The binder covers the open face of a β-sheet, and the loops at its edge, on small ribosomal subunit protein bS6 from Chloroflexota. Aromatic and aliphatic side chains fill the middle of this surface, with arginines and glutamates around them. The binder, a 90-residue helical miniprotein, meets it with its second and third helices. All structures and effects here are computed, and none has been measured.

Target sequence: MKRSYEITYIVTPNLGEEDQKAVEDRVVGWIDSAGGEIKNSSHWGRRRLAYPIAQNREGYYIFLEADLEPDQVGEFERRMAIDVNIIRHLLVRAEE

Starting binder: DEKEEEEEELEELKEEFEELEEIVKAIKKERSHRKVYLYIIDYYTVMHVIFDMLKDGEDLSEEERKQIVRVFRRIFRSAKKMFEKAEAED

Predicted complex (target, then binder):
């Protein structure tokens, strides 16, 4: 029933360490709330964006591999989309 | 041998990246499939970062490189499928 997803999200570059950690903790919490399991986490770091997003020319990139129930993905993405400190996210199913 | 394989791989990824760039340009110029454009631009953004990580020769472990190449190709395939589906509906 769970499927593997590859999730990339971009955090606004202007946060201090504590506030960035809080964003990361919220994302982990949302995955937990969806009954998901994080299998891997990578910090790709501060990267230049291909185009400005909300006046940012850089963003902090975080990559996750997580197992989620497909019917919970919509709510997870909604929470990602409304967070003011997450300027973009992309979720792709790892297997077909 | 390993360097040659990595250079060939990077060239393959470059071709995929350029193909997606042409799709993005076409959608933007003709203003067709506007909804699909908004989704594809996010795919392009992540692919751009991965390509830069590979091109700049960052200190990536072999496992890290495999991860980001796998992610890059998966994103590309998803974006192409999305675009092809949108074109078929026209």
């Amino acid at each position: 029933m769970k499927r593997s997803y590859e999730i990339t999200y971009i955090v606004t570059p202007n946060l201090g360490e504590e506030d960035q950690k809080a964003v990361e903790d919220r994302v982990v919490g949302w995955i937990d709330s969806a009954g998901g399991e994080i299998k891997n986490s990578s910090h790709w770091g501060r990267r230049r964006l291909a185009y400005p997003i909300a006046q940012n020319r850089e963003g902090y990139y975080i990559f996750l591999e997580a197992d989620l129930e497909p019917d919970q993905v919509g709510e997870f993405e909604r929470r990602m989309a409304i967070d003011v400190n997450i300027i973009r996210h992309l979720l792709v199913r790892a297997e077909e | 041998d390993e360097k040659e394989e990595e250079e060939e791989e990077l060239e393959e990824l470059k071709e995929e990246f350029e193909e997606l760039e042409e799709i993005v340009k076409a959608i933007k110029k003709e203003r067709s499939h506007r909804k699909v454009y908004l989704y594809i631009i996010d795919y392009y953004t992540v692919m751009h970062v991965i390509f830069d990580m590979l091109k700049d020769g960052e200190d990536l472990s072999e496992e890290e490189r495999k991860q980001i190449v796998r992610v890059f190709r998966r994103i590309f395939r998803s974006a192409k499928k999305m675009f092809e589906k949108a074109e078929a509906e026209d």

For this binder, Asp52Ser in helix 2 is predicted to be binding-neutral. Neither side chain makes a steady contact with the target, so there seems little to lose. Asp52 stays.

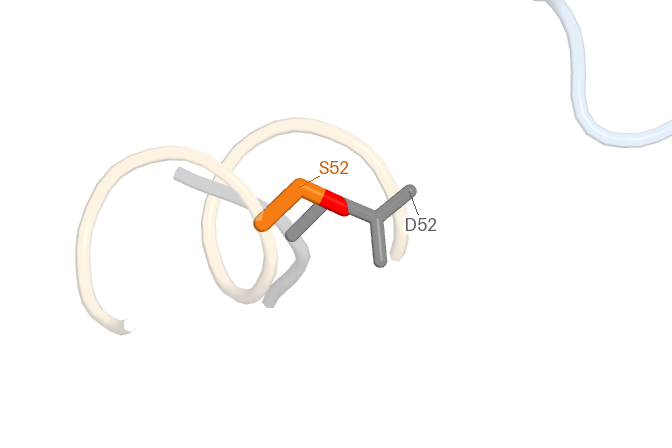
Asp52Ser, with no target residue near enough to draw; close-ups show the old side chain in gray, the new in orange and target residues in blue. These views use one predicted model apiece and draw its polar contacts as dashes; the description keeps to bonds found in a majority of the models.

The Asp42Trp change in helix 2 hurts predicted binding. Asp42 forms a salt bridge with the target's Arg88, and with tryptophan there is no reliable model of the complex. Losing the charge and adding a bulky ring may both contribute.

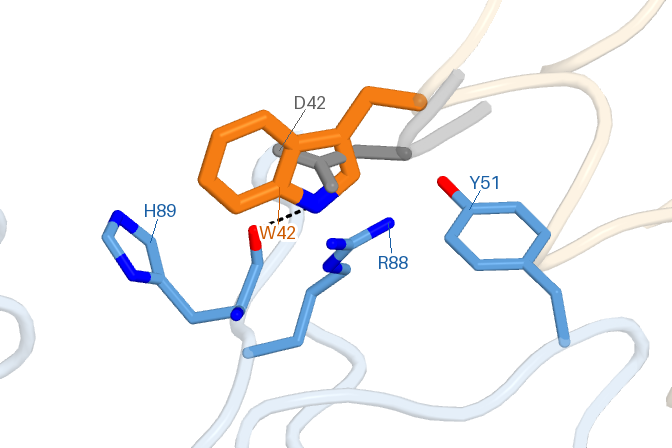
Asp42Trp beside the target's Tyr51, Arg88 and His89.

A design with Arg70Asn and Val71His in helix 3 is indistinguishable in predicted binding from the best design so far. His71 keeps valine's contact with the target's Phe63, adds packing on Glu6 and Trp44, and hydrogen-bonds to Glu6 and Thr8. However, Asn70 gives up the salt bridge to target Glu65, and binder Arg74 leaves target Val92. Gains and losses may cancel, and neither mutation is kept.

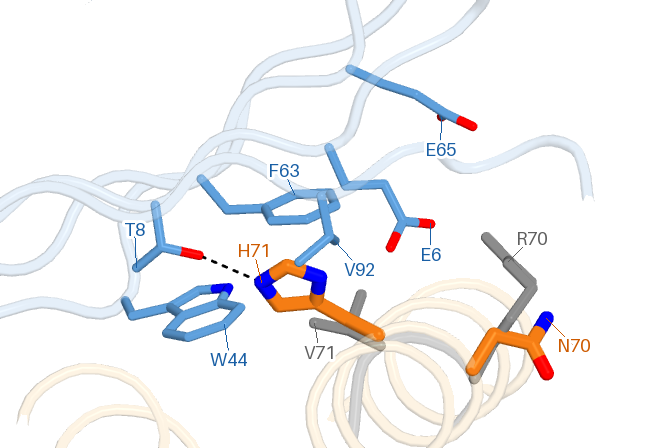
Val71His and Arg70Asn with the target's Glu6, Thr8, Trp44, Phe63 and Glu65.

Following Arg31Pro, Met53Leu and Lys81Arg, the target is expected to be bound less well, and the binder's placement becomes uncertain. Of the original residues only Met53 has steady contacts, lying against the target's Trp44 and Arg47. Branched leucine may fit there less easily, or proline may distort the loop before helix 2.

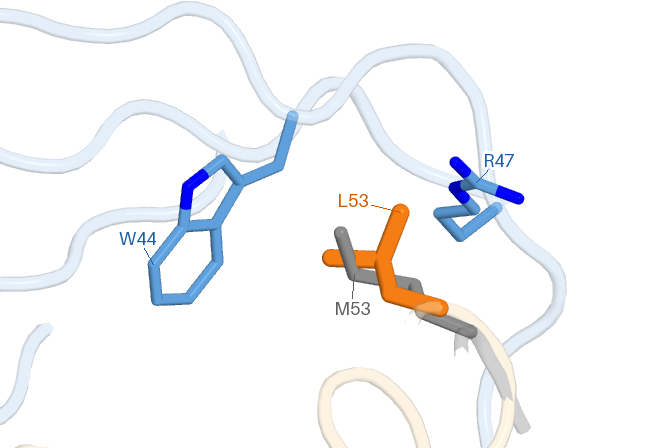
Met53Leu next to the target's Trp44 and Arg47.

Together, Ser32Arg and Tyr43His help predicted binding. Loop position 32 has no steady target contact before or after. In helix 2, His43 rests on the target's Leu90 as tyrosine does, while binder Arg70 loses its salt bridge to target Glu65. These contacts do not explain the gain. Both mutations are carried forward.

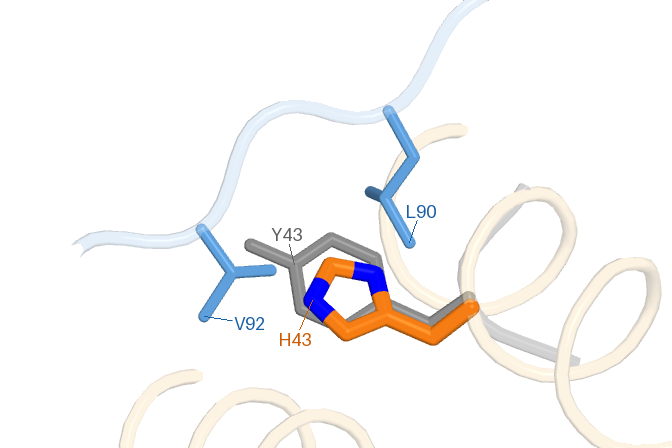
Tyr43His with the target's Leu90 and Val92.

The Val49Arg change in helix 2 severely hurts predicted binding, leaving no dependable bound arrangement. Val49 sits against the target's Arg47 and Tyr61. Arginine is probably too long for that space, and it brings a positive charge toward the target's Arg47 and Arg48.

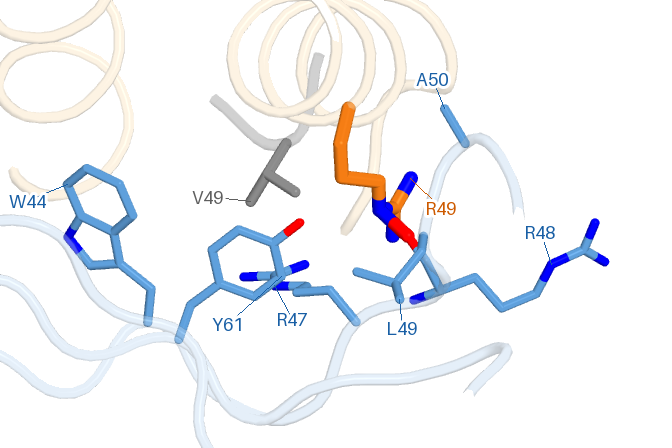
Val49Arg among the target's Trp44, Arg47, Arg48 and Tyr61.

Set against the best design so far, one with Asp42Glu, Arg74Glu and Ser78Thr is far inferior in predicted binding, and its position on the target is unresolved. In helix 3, Arg74 pairs with the target's Glu6 and lies along Val92 and Ala94, while Ser78 also touches that valine. A glutamate at 74 would face a like charge, a plausible cause, although the other mutations may add to it.

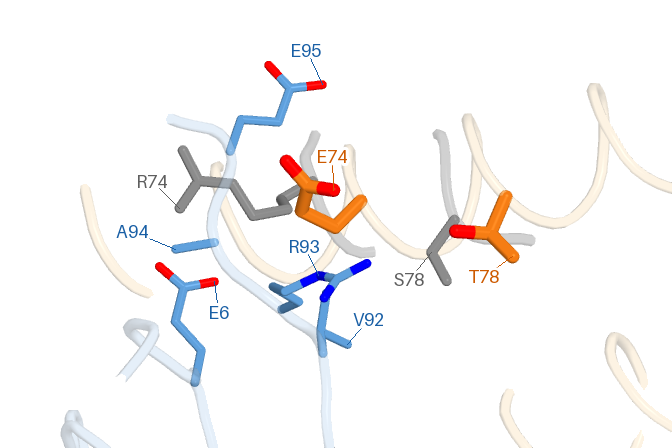
Arg74Glu and Ser78Thr near the target's Glu6, Val92, Ala94 and Glu95.

With Asp42Glu and Arg74Leu, the target is expected to be bound less well. Glu42 touches the target's Arg88 but makes no salt bridge. Leu74 keeps the packing on target Glu6, Val92 and Ala94 and adds Glu95, while binder Arg70 takes over the pairing with Glu6. The milder loss suggests that position 74 tolerates a neutral residue better than an acid, though this design also lacks Ser78Thr.

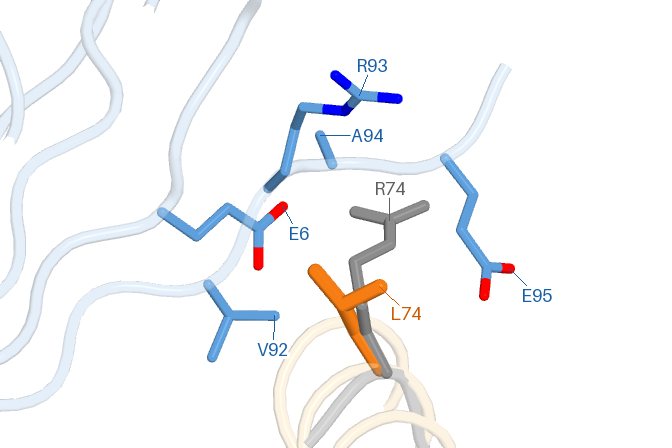
Arg74Leu with the target's Glu6, Val92, Ala94 and Glu95.

For this binder, Ile75Met in helix 3 is predicted to hinder binding. Methionine keeps isoleucine's contact with the target's Leu90 and extends to Val92. Binder Tyr39 also reaches Leu90, while binder Ser78 leaves Val92. The contacts offer no clear reason for the loss, though a flexible side chain generally costs more to hold in place.

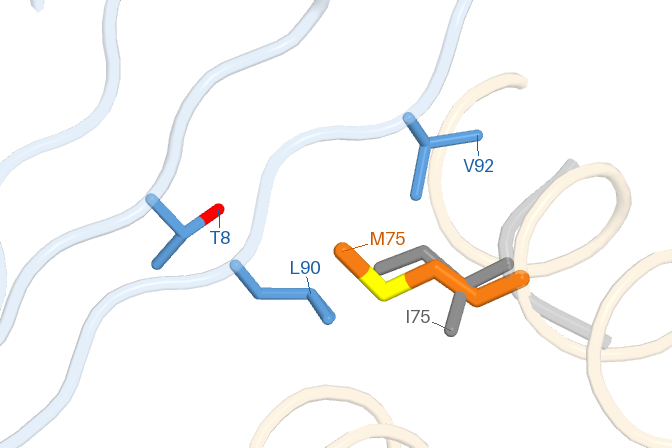
Ile75Met over the target's Thr8, Leu90 and Val92.

The Val49Ala change helps predicted binding. Alanine still touches the target's Arg47 and Tyr61, and binder Arg70 now forms salt bridges with target Glu6 and Glu65. Taken with the arginine result, this suggests a tight spot where a small side chain lets the helices settle. Ala49 is carried forward.

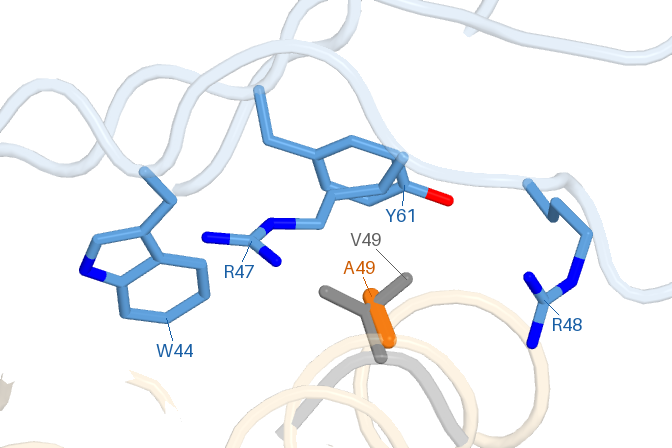
Val49Ala with the target's Trp44, Arg47, Arg48 and Tyr61.

A design with Val46Tyr, Asp52Ser and Asp56Phe, all in helix 2, is far inferior in predicted binding and yields no trustworthy complex. Val46 nestles against the target's Thr8 and Leu90, where tyrosine may well be too large. Asp52, which by now pairs with target Arg48, also loses its charge, and Asp56 has no steady contact to lose. The effects cannot be separated.

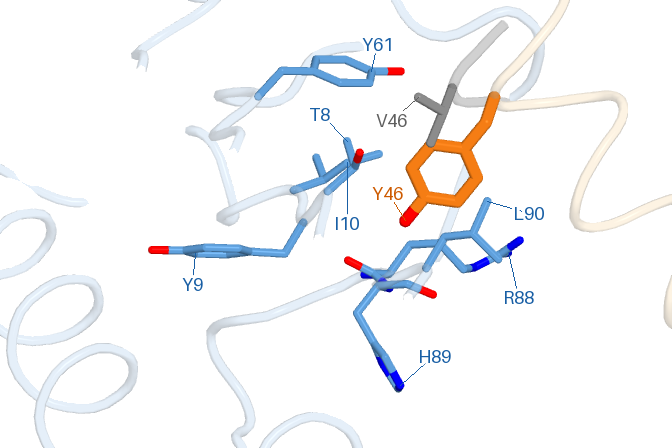
Val46Tyr amid the target's Thr8, Ile10, Tyr61 and Leu90.

Following Asp56Trp, the target is expected to be bound less well. Neither residue touches it steadily, so the contacts leave this unexplained. One possibility is that an acid suits the neighborhood of the target's Arg48 better than an exposed ring.

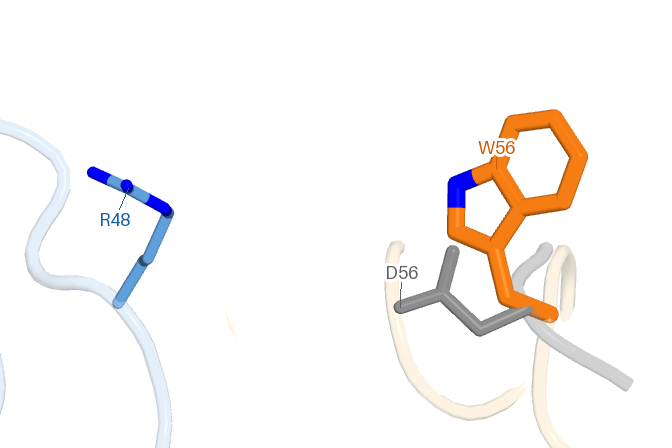
Asp56Trp near the target's Arg48.

In combination, Asp42Glu, Thr45Ile and Met53Arg greatly hinder predicted binding. Glu42 again fails to form the salt bridge with the target's Arg88. Ile45, like threonine, only grazes target Ile10, Tyr51 and Tyr61, and also brushes Ala50. Arg53 keeps methionine's packing on target Trp44 and Arg47 but sets its charge beside that arginine, which probably repels it. Binder Ala49, Gln67 and Arg70 each lose a contact as well.

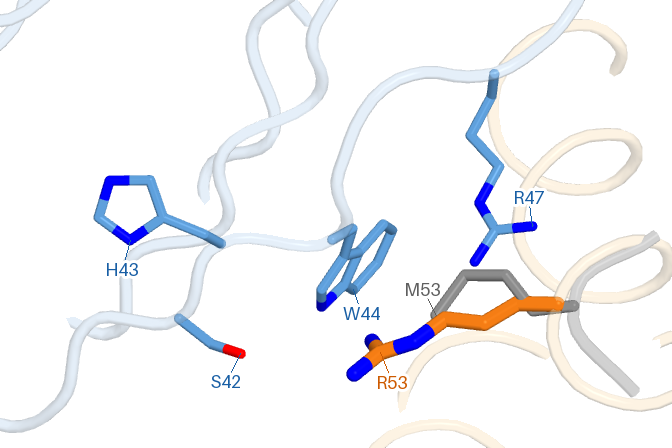
Met53Arg beside the target's Trp44 and Arg47.

The double change Asp42Tyr and Val46Ile hurts predicted binding. Tyr42 leans on the target's Arg88 without a salt bridge, and Ile46 keeps valine's contacts with Thr8 and Leu90. Binder Val71 gains target Trp44, but binder Ala49 and Arg70 lose target Arg47 and Glu6, respectively. The missing aspartate is a likely cause, given the earlier results at 42, though the larger Ile46 may contribute.

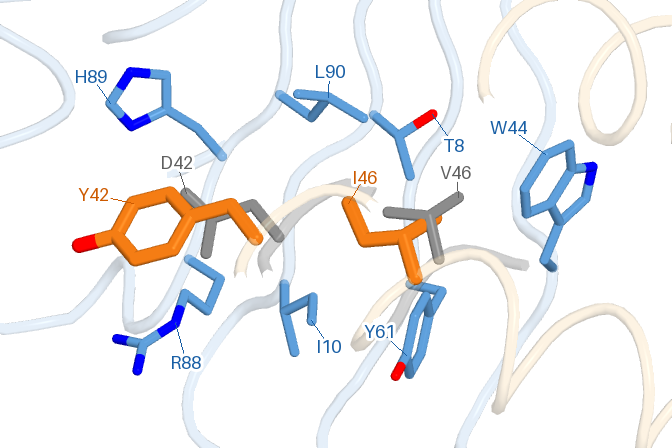
Val46Ile and Asp42Tyr with the target's Thr8, Arg88 and Leu90.

The Asp52Ala design is indistinguishable in predicted binding from the best design so far. The salt bridge to the target's Arg48 disappears, as does the contact between binder Ala49 and target Arg47. That ion pair evidently adds little, perhaps because water competes for it. Asp52 stays.

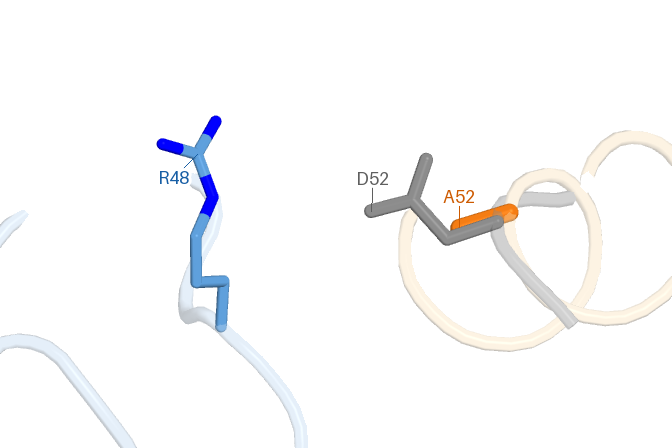
Asp52Ala beside the target's Arg48.

Following Ile41Arg, Asp52Ser and Ile68Arg, the target is expected to be bound better. In helix 2, Arg41 keeps isoleucine's packing on the target's Tyr51 and adds a hydrogen bond to it, despite lying near the like charge of target Arg88. In helix 3, Arg68 lies on target Trp44 as isoleucine does. Ser52 gives up target Arg48, and binder Ala49 leaves target Arg47. Since Asp52Ser alone is neutral in the starting binder, the arginines, which suit aromatic partners, are the likelier source of the gain. All three are carried forward.

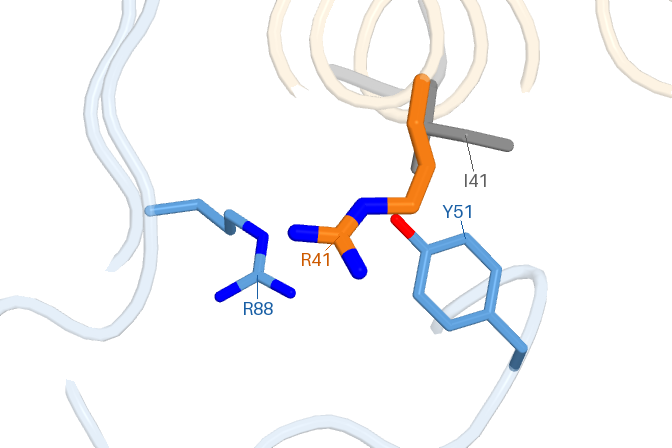
Ile41Arg with the target's Tyr51 and Arg88.

For this binder, Met53Ala is predicted to hinder binding. Alanine no longer reaches the target's Trp44 and only skims Arg47. Binder Arg41 and Thr45 rearrange their hydrogen bonds around target Tyr51 and Tyr61, and binder Ile75 loses target Leu90. Methionine's long nonpolar chain seems needed to cover the tryptophan.

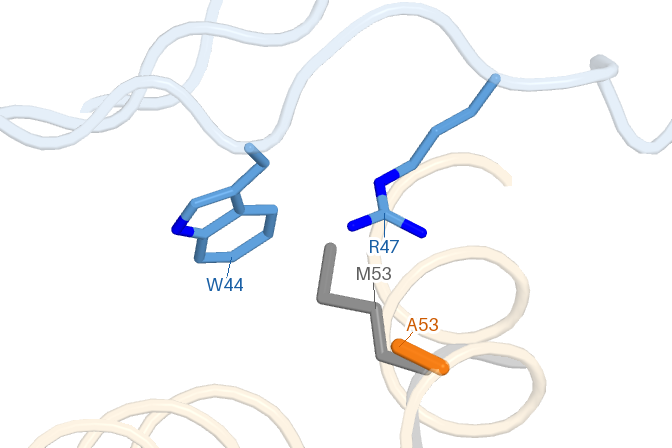
Met53Ala with the target's Trp44 and Arg47.

The paired change Glu15Arg and Ile75Leu helps predicted binding. Position 15, in helix 1, has no steady target contact either way. Leu75 rests on the target's Val92 instead of Leu90, and binder Arg74 leaves that valine. Binder Val46 gains target Trp44, and binder Thr45 gains a backbone hydrogen bond with target Tyr61. Leucine may seat the helices better, but its effect is not isolated from the charge reversal. Both mutations are kept.

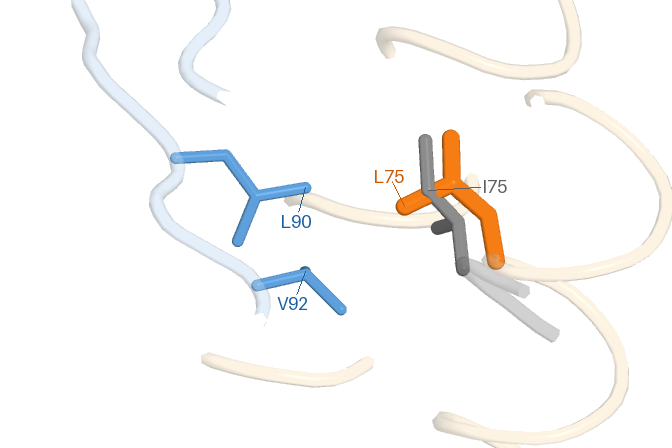
Ile75Leu over the target's Leu90 and Val92.

The best design overall carries Glu15Arg, Ser32Arg, Ile41Arg, Tyr43His, Val49Ala, Asp52Ser, Ile68Arg and Ile75Leu. It is predicted to bind far better than the starting binder, with a confidently modelled interface.

Final binder: DEKEEEEEELEELKREFEELEEIVKAIKKERRHRKVYLYIRDHYTVMHAIFSMLKDGEDLSEEERKQRVRVFRRLFRSAKKMFEKAEAED

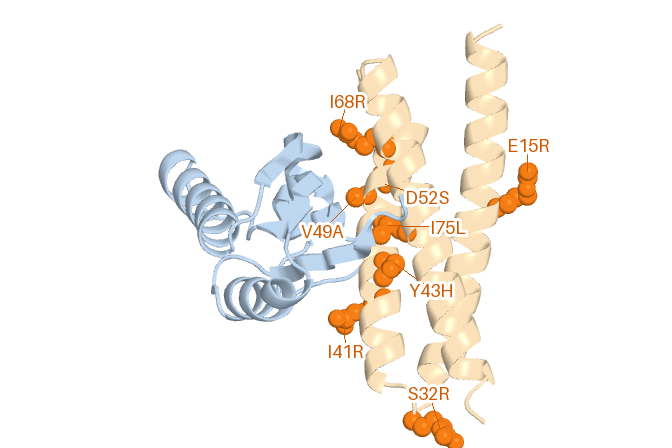
The final complex, with the target pale blue, the binder pale orange and side chains that differ from the start as orange spheres.

The predictions favor a binder that covers the middle of the sheet with closely fitted nonpolar side chains. Binder Val46, Ile50 and Met53 gather on the target's Trp44, Val71 covers target Phe63, and Leu75 meets target Val92. A small residue is preferred at binder position 49, against target Tyr61. Around this core, the favored designs keep Asp42 opposite target Arg88 and Arg74 opposite target Glu6. Arginines at 41 and 68, against target Tyr51 and Trp44, and His43 on target Leu90 are favored too, although each is tested only alongside other mutations. Position 52 needs no charge.

The predictions argue against replacing Asp42, even with glutamate, and against shortening Met53 to alanine. They also disfavor methionine at 75, large aromatics at 56 and probably 46, positive charge at 49 or 53 beside the target's Arg47, and an acid at 74 facing the target's Glu6.